# Minibinder mutations against an aspartyl protease

Target aspartyl protease: MKQIKSLSDKRLIVECTVNGKPAHFLIDTGASVALIAEDKVKKYGLIKGRRFPGTIVGAGGEMKDVYYCNTFANLEGKDISQFLIADISGVRSSIKRETGLEILGIISLPQMKFVGIQIDANDNLIILE

Starting minibinder: MRELEVLGVDKISPEFNPDGKLLFAYFKDVKTGEYWVGFLRLEDGIYKIVKARLAMVSFMETVLKTPYDEPPPKVDTNFEN

Predicted starting complex, target first:
Amino acid sequence: MKQIKSLSDKRLIVECTVNGKPAHFLIDTGASVALIAEDKVKKYGLIKGRRFPGTIVGAGGEMKDVYYCNTFANLEGKDISQFLIADISGVRSSIKRETGLEILGIISLPQMKFVGIQIDANDNLIILE
Amino acid sequence: MRELEVLGVDKISPEFNPDGKLLFAYFKDVKTGEYWVGFLRLEDGIYKIVKARLAMVSFMETVLKTPYDEPPPKVDTNFEN
Repeated sequence: MKQIKSLSDKRLIVECTVNGKPAHFLIDTGASVALIAEDKVKKYGLIKGRRFPGTIVGAGGEMKDVYYCNTFANLEGKDISQFLIADISGVRSSIKRETGLEILGIISLPQMKFVGIQIDANDNLIILE
Repeated sequence: MRELEVLGVDKISPEFNPDGKLLFAYFKDVKTGEYWVGFLRLEDGIYKIVKARLAMVSFMETVLKTPYDEPPPKVDTNFEN
């Protein structure tokens, strides 16, 4: 069991490693899909996979030009996969404005369940089994 | 040790695959039926699994609906975590 203090007291944000580089991810129980910023593909060496055939609806409406991400993020020794590459510039700007932190991506509720992530909101902790 | 059946592979762009020896691959564990995703690397004429992690069934169901870039090549299907 590992306890990870969120990098912000306003949003649950954790640091992962992506291709050897530190990157911040928003922990978002309200997200049904996991996402990584399309404009960061080159910076983080993200391996863009096939075009996603379905429709993803975010807070700002339908997302277009969505691709599978073939790159893993590592959170404290645990590899997290199954991200989609999409334009999340709106949510990234909002999070930066609110927290001062630049996020690379969003870890969704299904991913949290799959990897065994729990939240302790009172202590601002992410618990990883 | 696991035996992972390769279901199909996707190409990796030259920028992240300069020697052309990597493929992204989709697997099924022969015994458990669990899905895995990861990487193959060409070594001495045969692809070897160099990284693989469990995949969510719900995610794989979307993957299985789209054609892979290529059929599986010759692969050493044994993998140790």

All structures and outcomes here are computed predictions, and none has been measured in an experiment.

## Strand 4 and target Phe114

The first step mutates binder Leu54, which rests against target Phe114, to Pro. Predicted affinity rises sharply over the starting design, and this variant becomes the baseline, the design on which further mutations are made. Pro54 touches the same phenylalanine, so the contacts do not explain the gain. Proline may hold the backbone in a shape that suits binding.

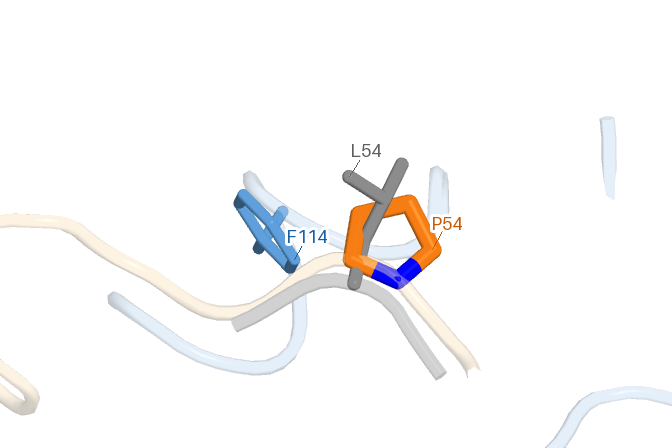
Leu54 to Pro beside target Phe114, with the old side chain gray, the new one orange and the target blue. These views use one predicted model apiece and draw its polar contacts as dashes; some don't hold up in repeat predictions, and the text doesn't count them.

## Strand 1 and the following loop

Binder Asp10 lies against target Arg50 and forms a salt bridge with it. Mutating Asp10 to Asn is predicted to weaken binding greatly, so Asp stays. Asn10 hydrogen-bonds to target Asn70 instead. Because the two side chains are nearly the same size, the lost negative charge is the likely cause.

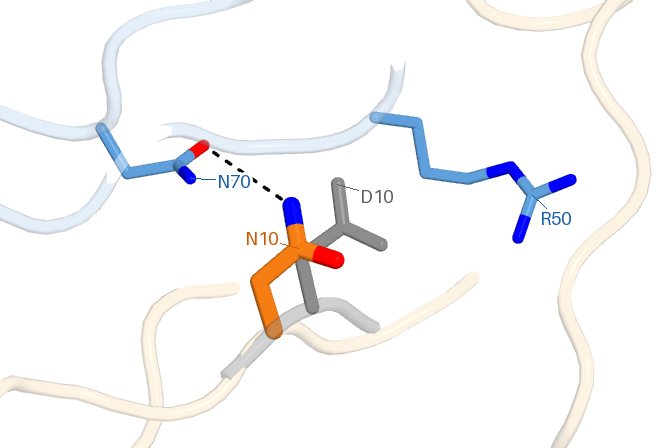
Asp10 to Asn, with target Arg50 and Asn70.

Ser13 to Glu replaces a binder loop residue that hydrogen-bonds to the backbone of target Gly45 and touches Leu46 and Ile47. The variant ranks lower than the baseline and is dropped. Glu13 finds no lasting partner on the target, which suggests that a long, charged side chain fits this largely nonpolar spot poorly.

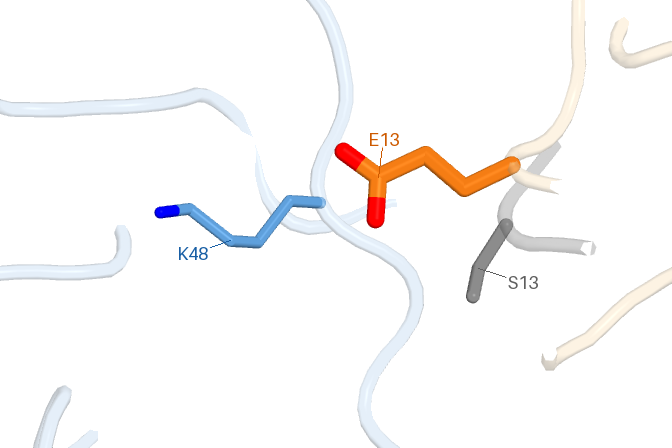
Ser13 to Glu near target Lys48, with the old binder laid onto the new pose.

## Around target Arg50, Asn70 and Phe72

This step pairs binder Phe24 to Arg with Arg53 to Lys. Phe24, on strand 2, contacts target Asn70, while Arg53, on strand 4, lies against target Phe72 and forms a salt bridge with Asp79. Predicted affinity falls steeply, and neither mutation is kept. The binder cannot be placed reliably on the target, leaving no new contacts to read. Losing the aromatic ring, arginine's flat guanidinium group, or both could be responsible.

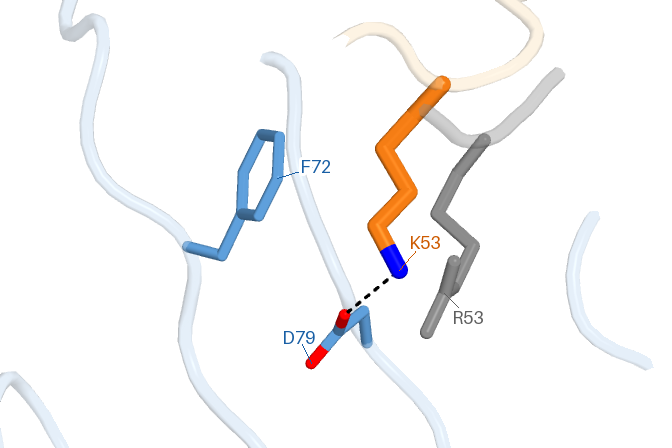
Arg53 to Lys, with target Phe72 and Asp79.

Binder Asp10 to Gln comes with Pro67 to Tyr. Both old residues engage target Arg50, Asp10 through its salt bridge and loop residue Pro67 through a backbone hydrogen bond. The pair ranks far lower and is set aside. Tyr67 keeps the backbone bond and leans on Arg50, but Gln10 only grazes target Gly49, Arg50 and Asn70. The missing salt bridge is again a plausible cause, though the tyrosine's effect cannot be separated.

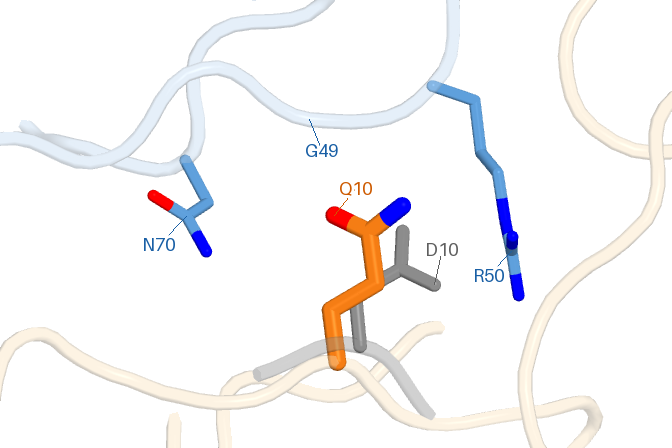
Asp10 to Gln, with target Gly49, Arg50 and Asn70.

## The helix, the sheet and nearby loops

In the binder's helix, Phe59 sits against target Tyr68 and Gln82. Phe59 to Ser is expected to reduce affinity, and the baseline stands. Ser59 still touches Gln82 and adds a hydrogen bond to it, but no longer reaches Tyr68. The new bond apparently does not make up for the lost contact between aromatic rings.

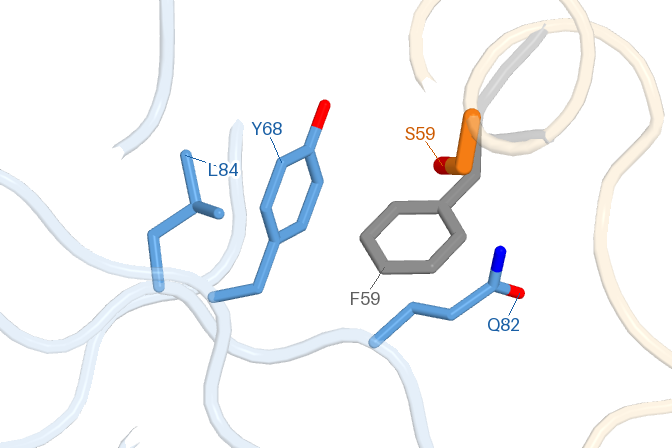
Phe59 to Ser, with target Tyr68, Gln82 and Leu84.

Lys51 to Asn alters a binder strand 4 residue that lies along target Phe72 and forms a salt bridge with Asp79. The mutation is predicted to impair binding severely and is not kept. Asn51 only brushes Phe72 and loses Asp79. Lysine probably suits this site because it offers both a hydrocarbon stem for the ring and a charged tip for the acid.

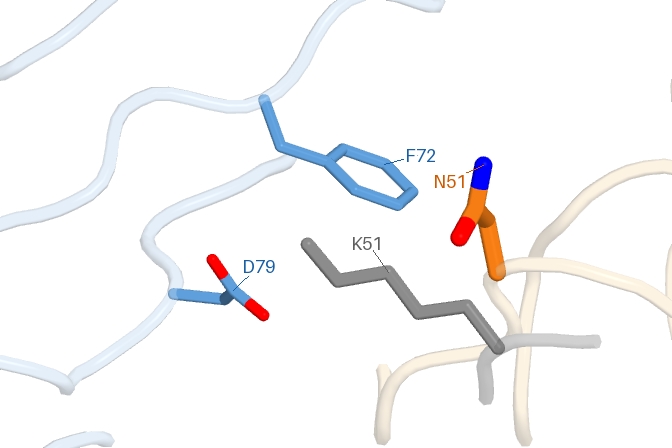
Lys51 to Asn, with target Phe72 and Asp79.

Binder loop residue Ile12 makes only glancing contact with target Ile47 in the baseline. With Ile12 to Phe, predicted affinity falls, so Ile remains. The ring merely skims target Ile47 and Asn70, and binder Ser13 loses its contact with target Leu46. The added bulk may disturb the loop without gaining useful packing.

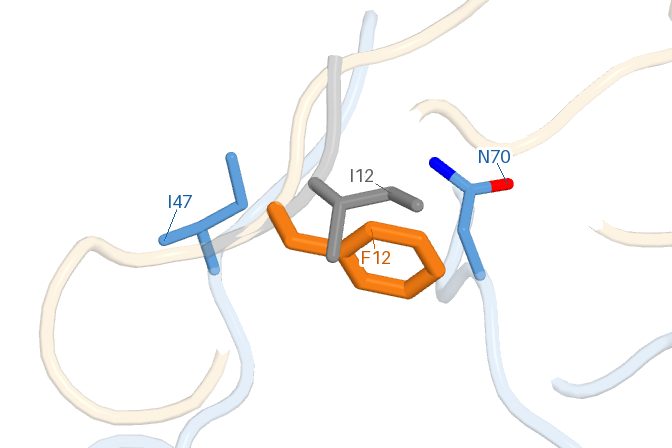
Ile12 to Phe, with target Ile47 and Asn70.

The next step mutates binder Arg53 to Phe, replacing a partner of target Phe72 and Asp79. This variant ranks far below the baseline and is discarded. Its bound arrangement is too uncertain to describe. Phenylalanine cannot form a salt bridge with Asp79, which may account for the drop.

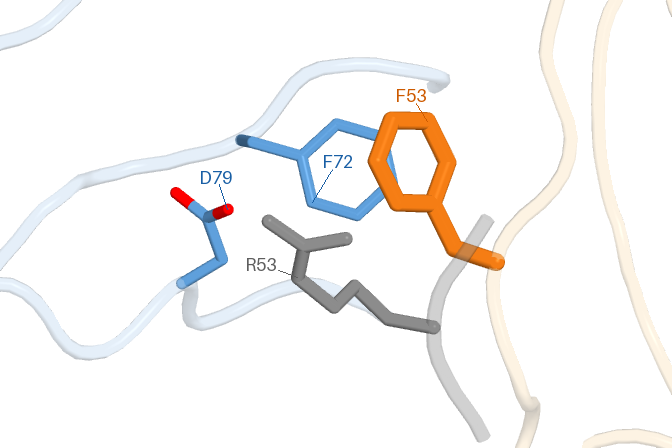
Arg53 to Phe, with target Phe72 and Asp79.

Binder Phe39 to Arg, on strand 3, is combined with Lys51 to Asn. Both old residues touch target Phe72, and Lys51 also pairs with target Asp79. The combination is predicted to weaken binding greatly and is not adopted. No dependable model of the complex emerges. Since Lys51 to Asn is already very costly alone, this step says little about Arg39.

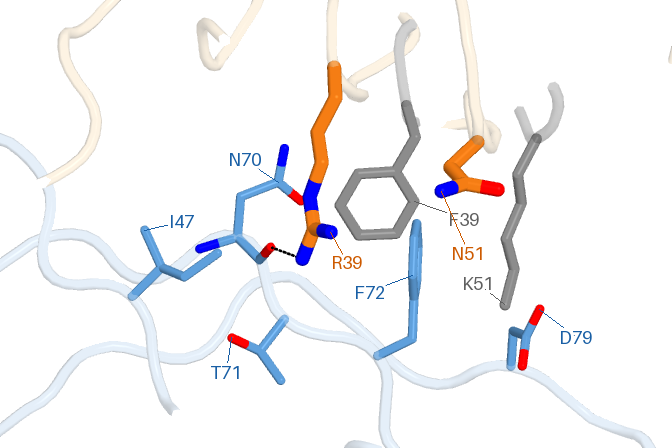
Phe39 to Arg and Lys51 to Asn, with target Ile47, Asn70, Thr71, Phe72 and Asp79.

Phe59 to Leu puts an aliphatic side chain where the binder's ring meets target Tyr68 and Gln82. Predicted affinity falls sharply, and Phe stays. Leu59 retains only the Gln82 contact, so hydrophobic character alone seems insufficient here.

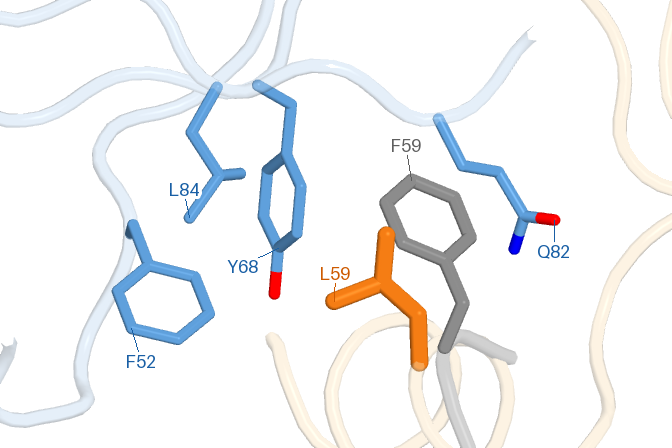
Phe59 to Leu, with target Phe52, Tyr68, Gln82 and Leu84.

Binder Phe59 to Val places a shorter, branched side chain opposite the same two target residues. It ranks far lower than the baseline and is dropped. Val59 touches target Gln82 but not Tyr68. All three replacements lose that tyrosine contact, and serine may suffer least because its hydrogen bond partly compensates.

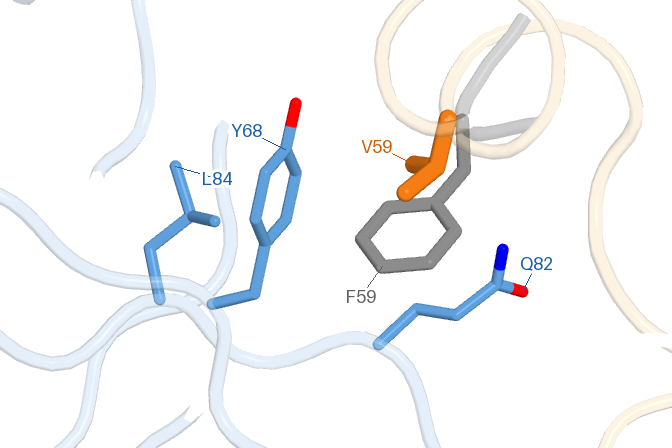
Phe59 to Val, with target Tyr68, Gln82 and Leu84.

Binder Ala55, in the loop after strand 4, lightly contacts target Gln82 and Phe114. Ala55 to His is expected to reduce affinity substantially, leaving the baseline unchanged. The binder's placement becomes uncertain, so contacts offer no explanation. There may simply be too little room for an imidazole ring.

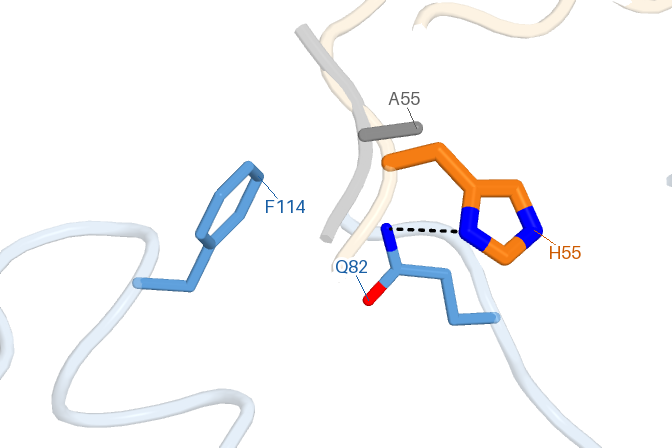
Ala55 to His, with target Gln82 and Phe114.

Phe16 to His changes a binder loop residue that, in the baseline, rests on target Asn19. The mutation is predicted to improve binding and joins Pro54 in the baseline. His16 settles against target Gly45 and Ile47 and hydrogen-bonds to the backbone of Leu46, while binder Ser13 gives up its contacts with Leu46 and Ile47. Histidine probably helps by combining a flat ring with a nitrogen that can bond to the target's backbone.

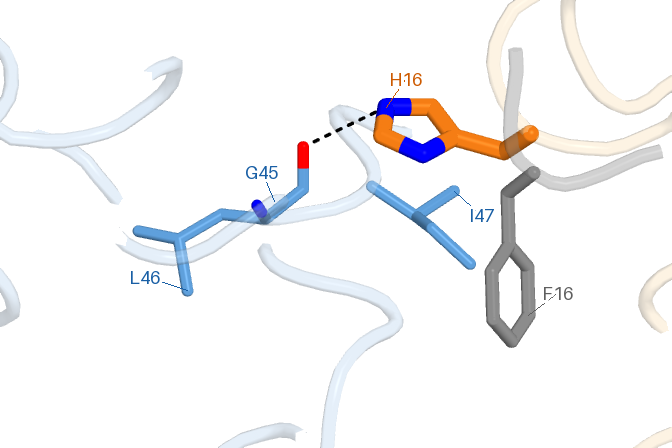
Phe16 to His near target Gly45, Leu46 and Ile47, with the old binder laid onto the new pose.

## The sheet and the loop after the helix

Binder Pro54 to Val is made together with Thr66 to Gln. Pro54 touches target Phe114, and Thr66 hydrogen-bonds to target Arg50 through both backbone and side chain. Predicted affinity falls a long way, and neither mutation is carried forward. Val54 still meets Phe114, and Gln66 keeps the backbone bond but trades the side-chain bond for packing against Arg50. Binder Thr62 and Val63 lose their backbone bonds to target Tyr68. The helix may have shifted, and either mutation could be the cause.

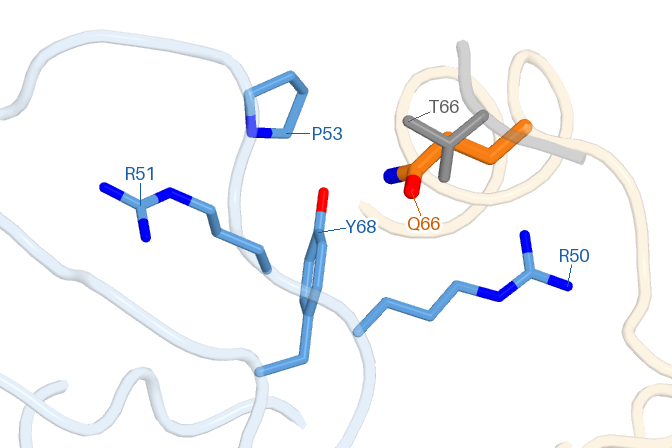
Thr66 to Gln, with target Arg50, Arg51, Pro53 and Tyr68.

Binder Val37 to His is paired with Tyr68 to Phe, also on the binder. Val37, on strand 3, contacts target Phe72, and the binder's Tyr68 lies against target Arg50. Together the mutations are predicted to strengthen binding, and both enter the baseline. His37 keeps the Phe72 contact and adds a hydrogen bond to target Ser81, while Phe68 stays on Arg50. Binder Phe24 now reaches Phe72 too, although binder Thr62 loses its hydrogen bonds to target Tyr68. The Ser81 bond is a plausible contributor, but neither mutation is tested alone.

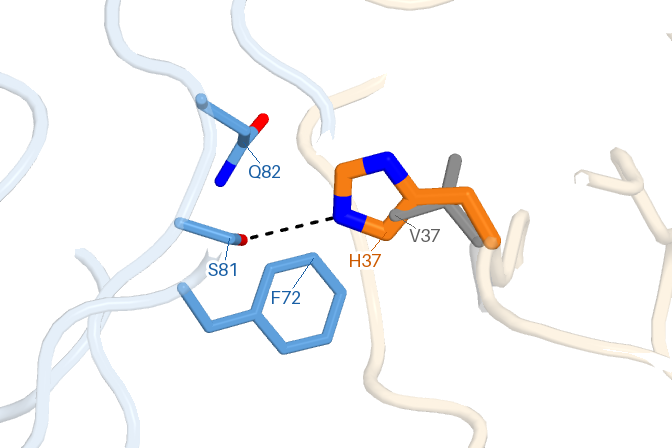
Val37 to His, with target Phe72, Ser81 and Gln82.

## The whole interface

The best design overall carries Leu54 to Pro, Phe16 to His, Val37 to His and Tyr68 to Phe. It ranks far higher than the start, and its interface is modelled with confidence.

Final minibinder: MRELEVLGVDKISPEHNPDGKLLFAYFKDVKTGEYWHGFLRLEDGIYKIVKARPAMVSFMETVLKTPFDEPPPKVDTNFEN

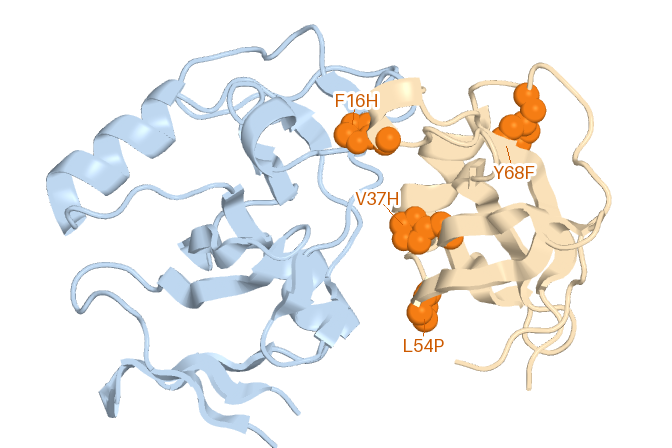
The final complex, with the target pale blue, the binder pale orange and side chains that differ from the start as orange spheres.

The predictions favor a binder that matches the target's charges: an acid at position 10 for target Arg50, and long basic side chains, Lys51 and Arg53, that lie against target Phe72 and pair with Asp79. They also favor an aromatic ring at binder position 59 against target Tyr68, and proline at 54 beside target Phe114.

Histidine is preferred over phenylalanine at binder position 16, where it can both pack and hydrogen-bond. His37 and Phe68 are favored as a pair. Binder Phe24, Phe39, Met56, Thr62, Val63 and Thr66 complete the modelled interface, though their individual contributions are untested.

The predictions argue against neutralizing the salt bridges, replacing binder Phe59 with a smaller nonaromatic residue, adding bulky rings at binder positions 12 or 55, or putting glutamate at 13.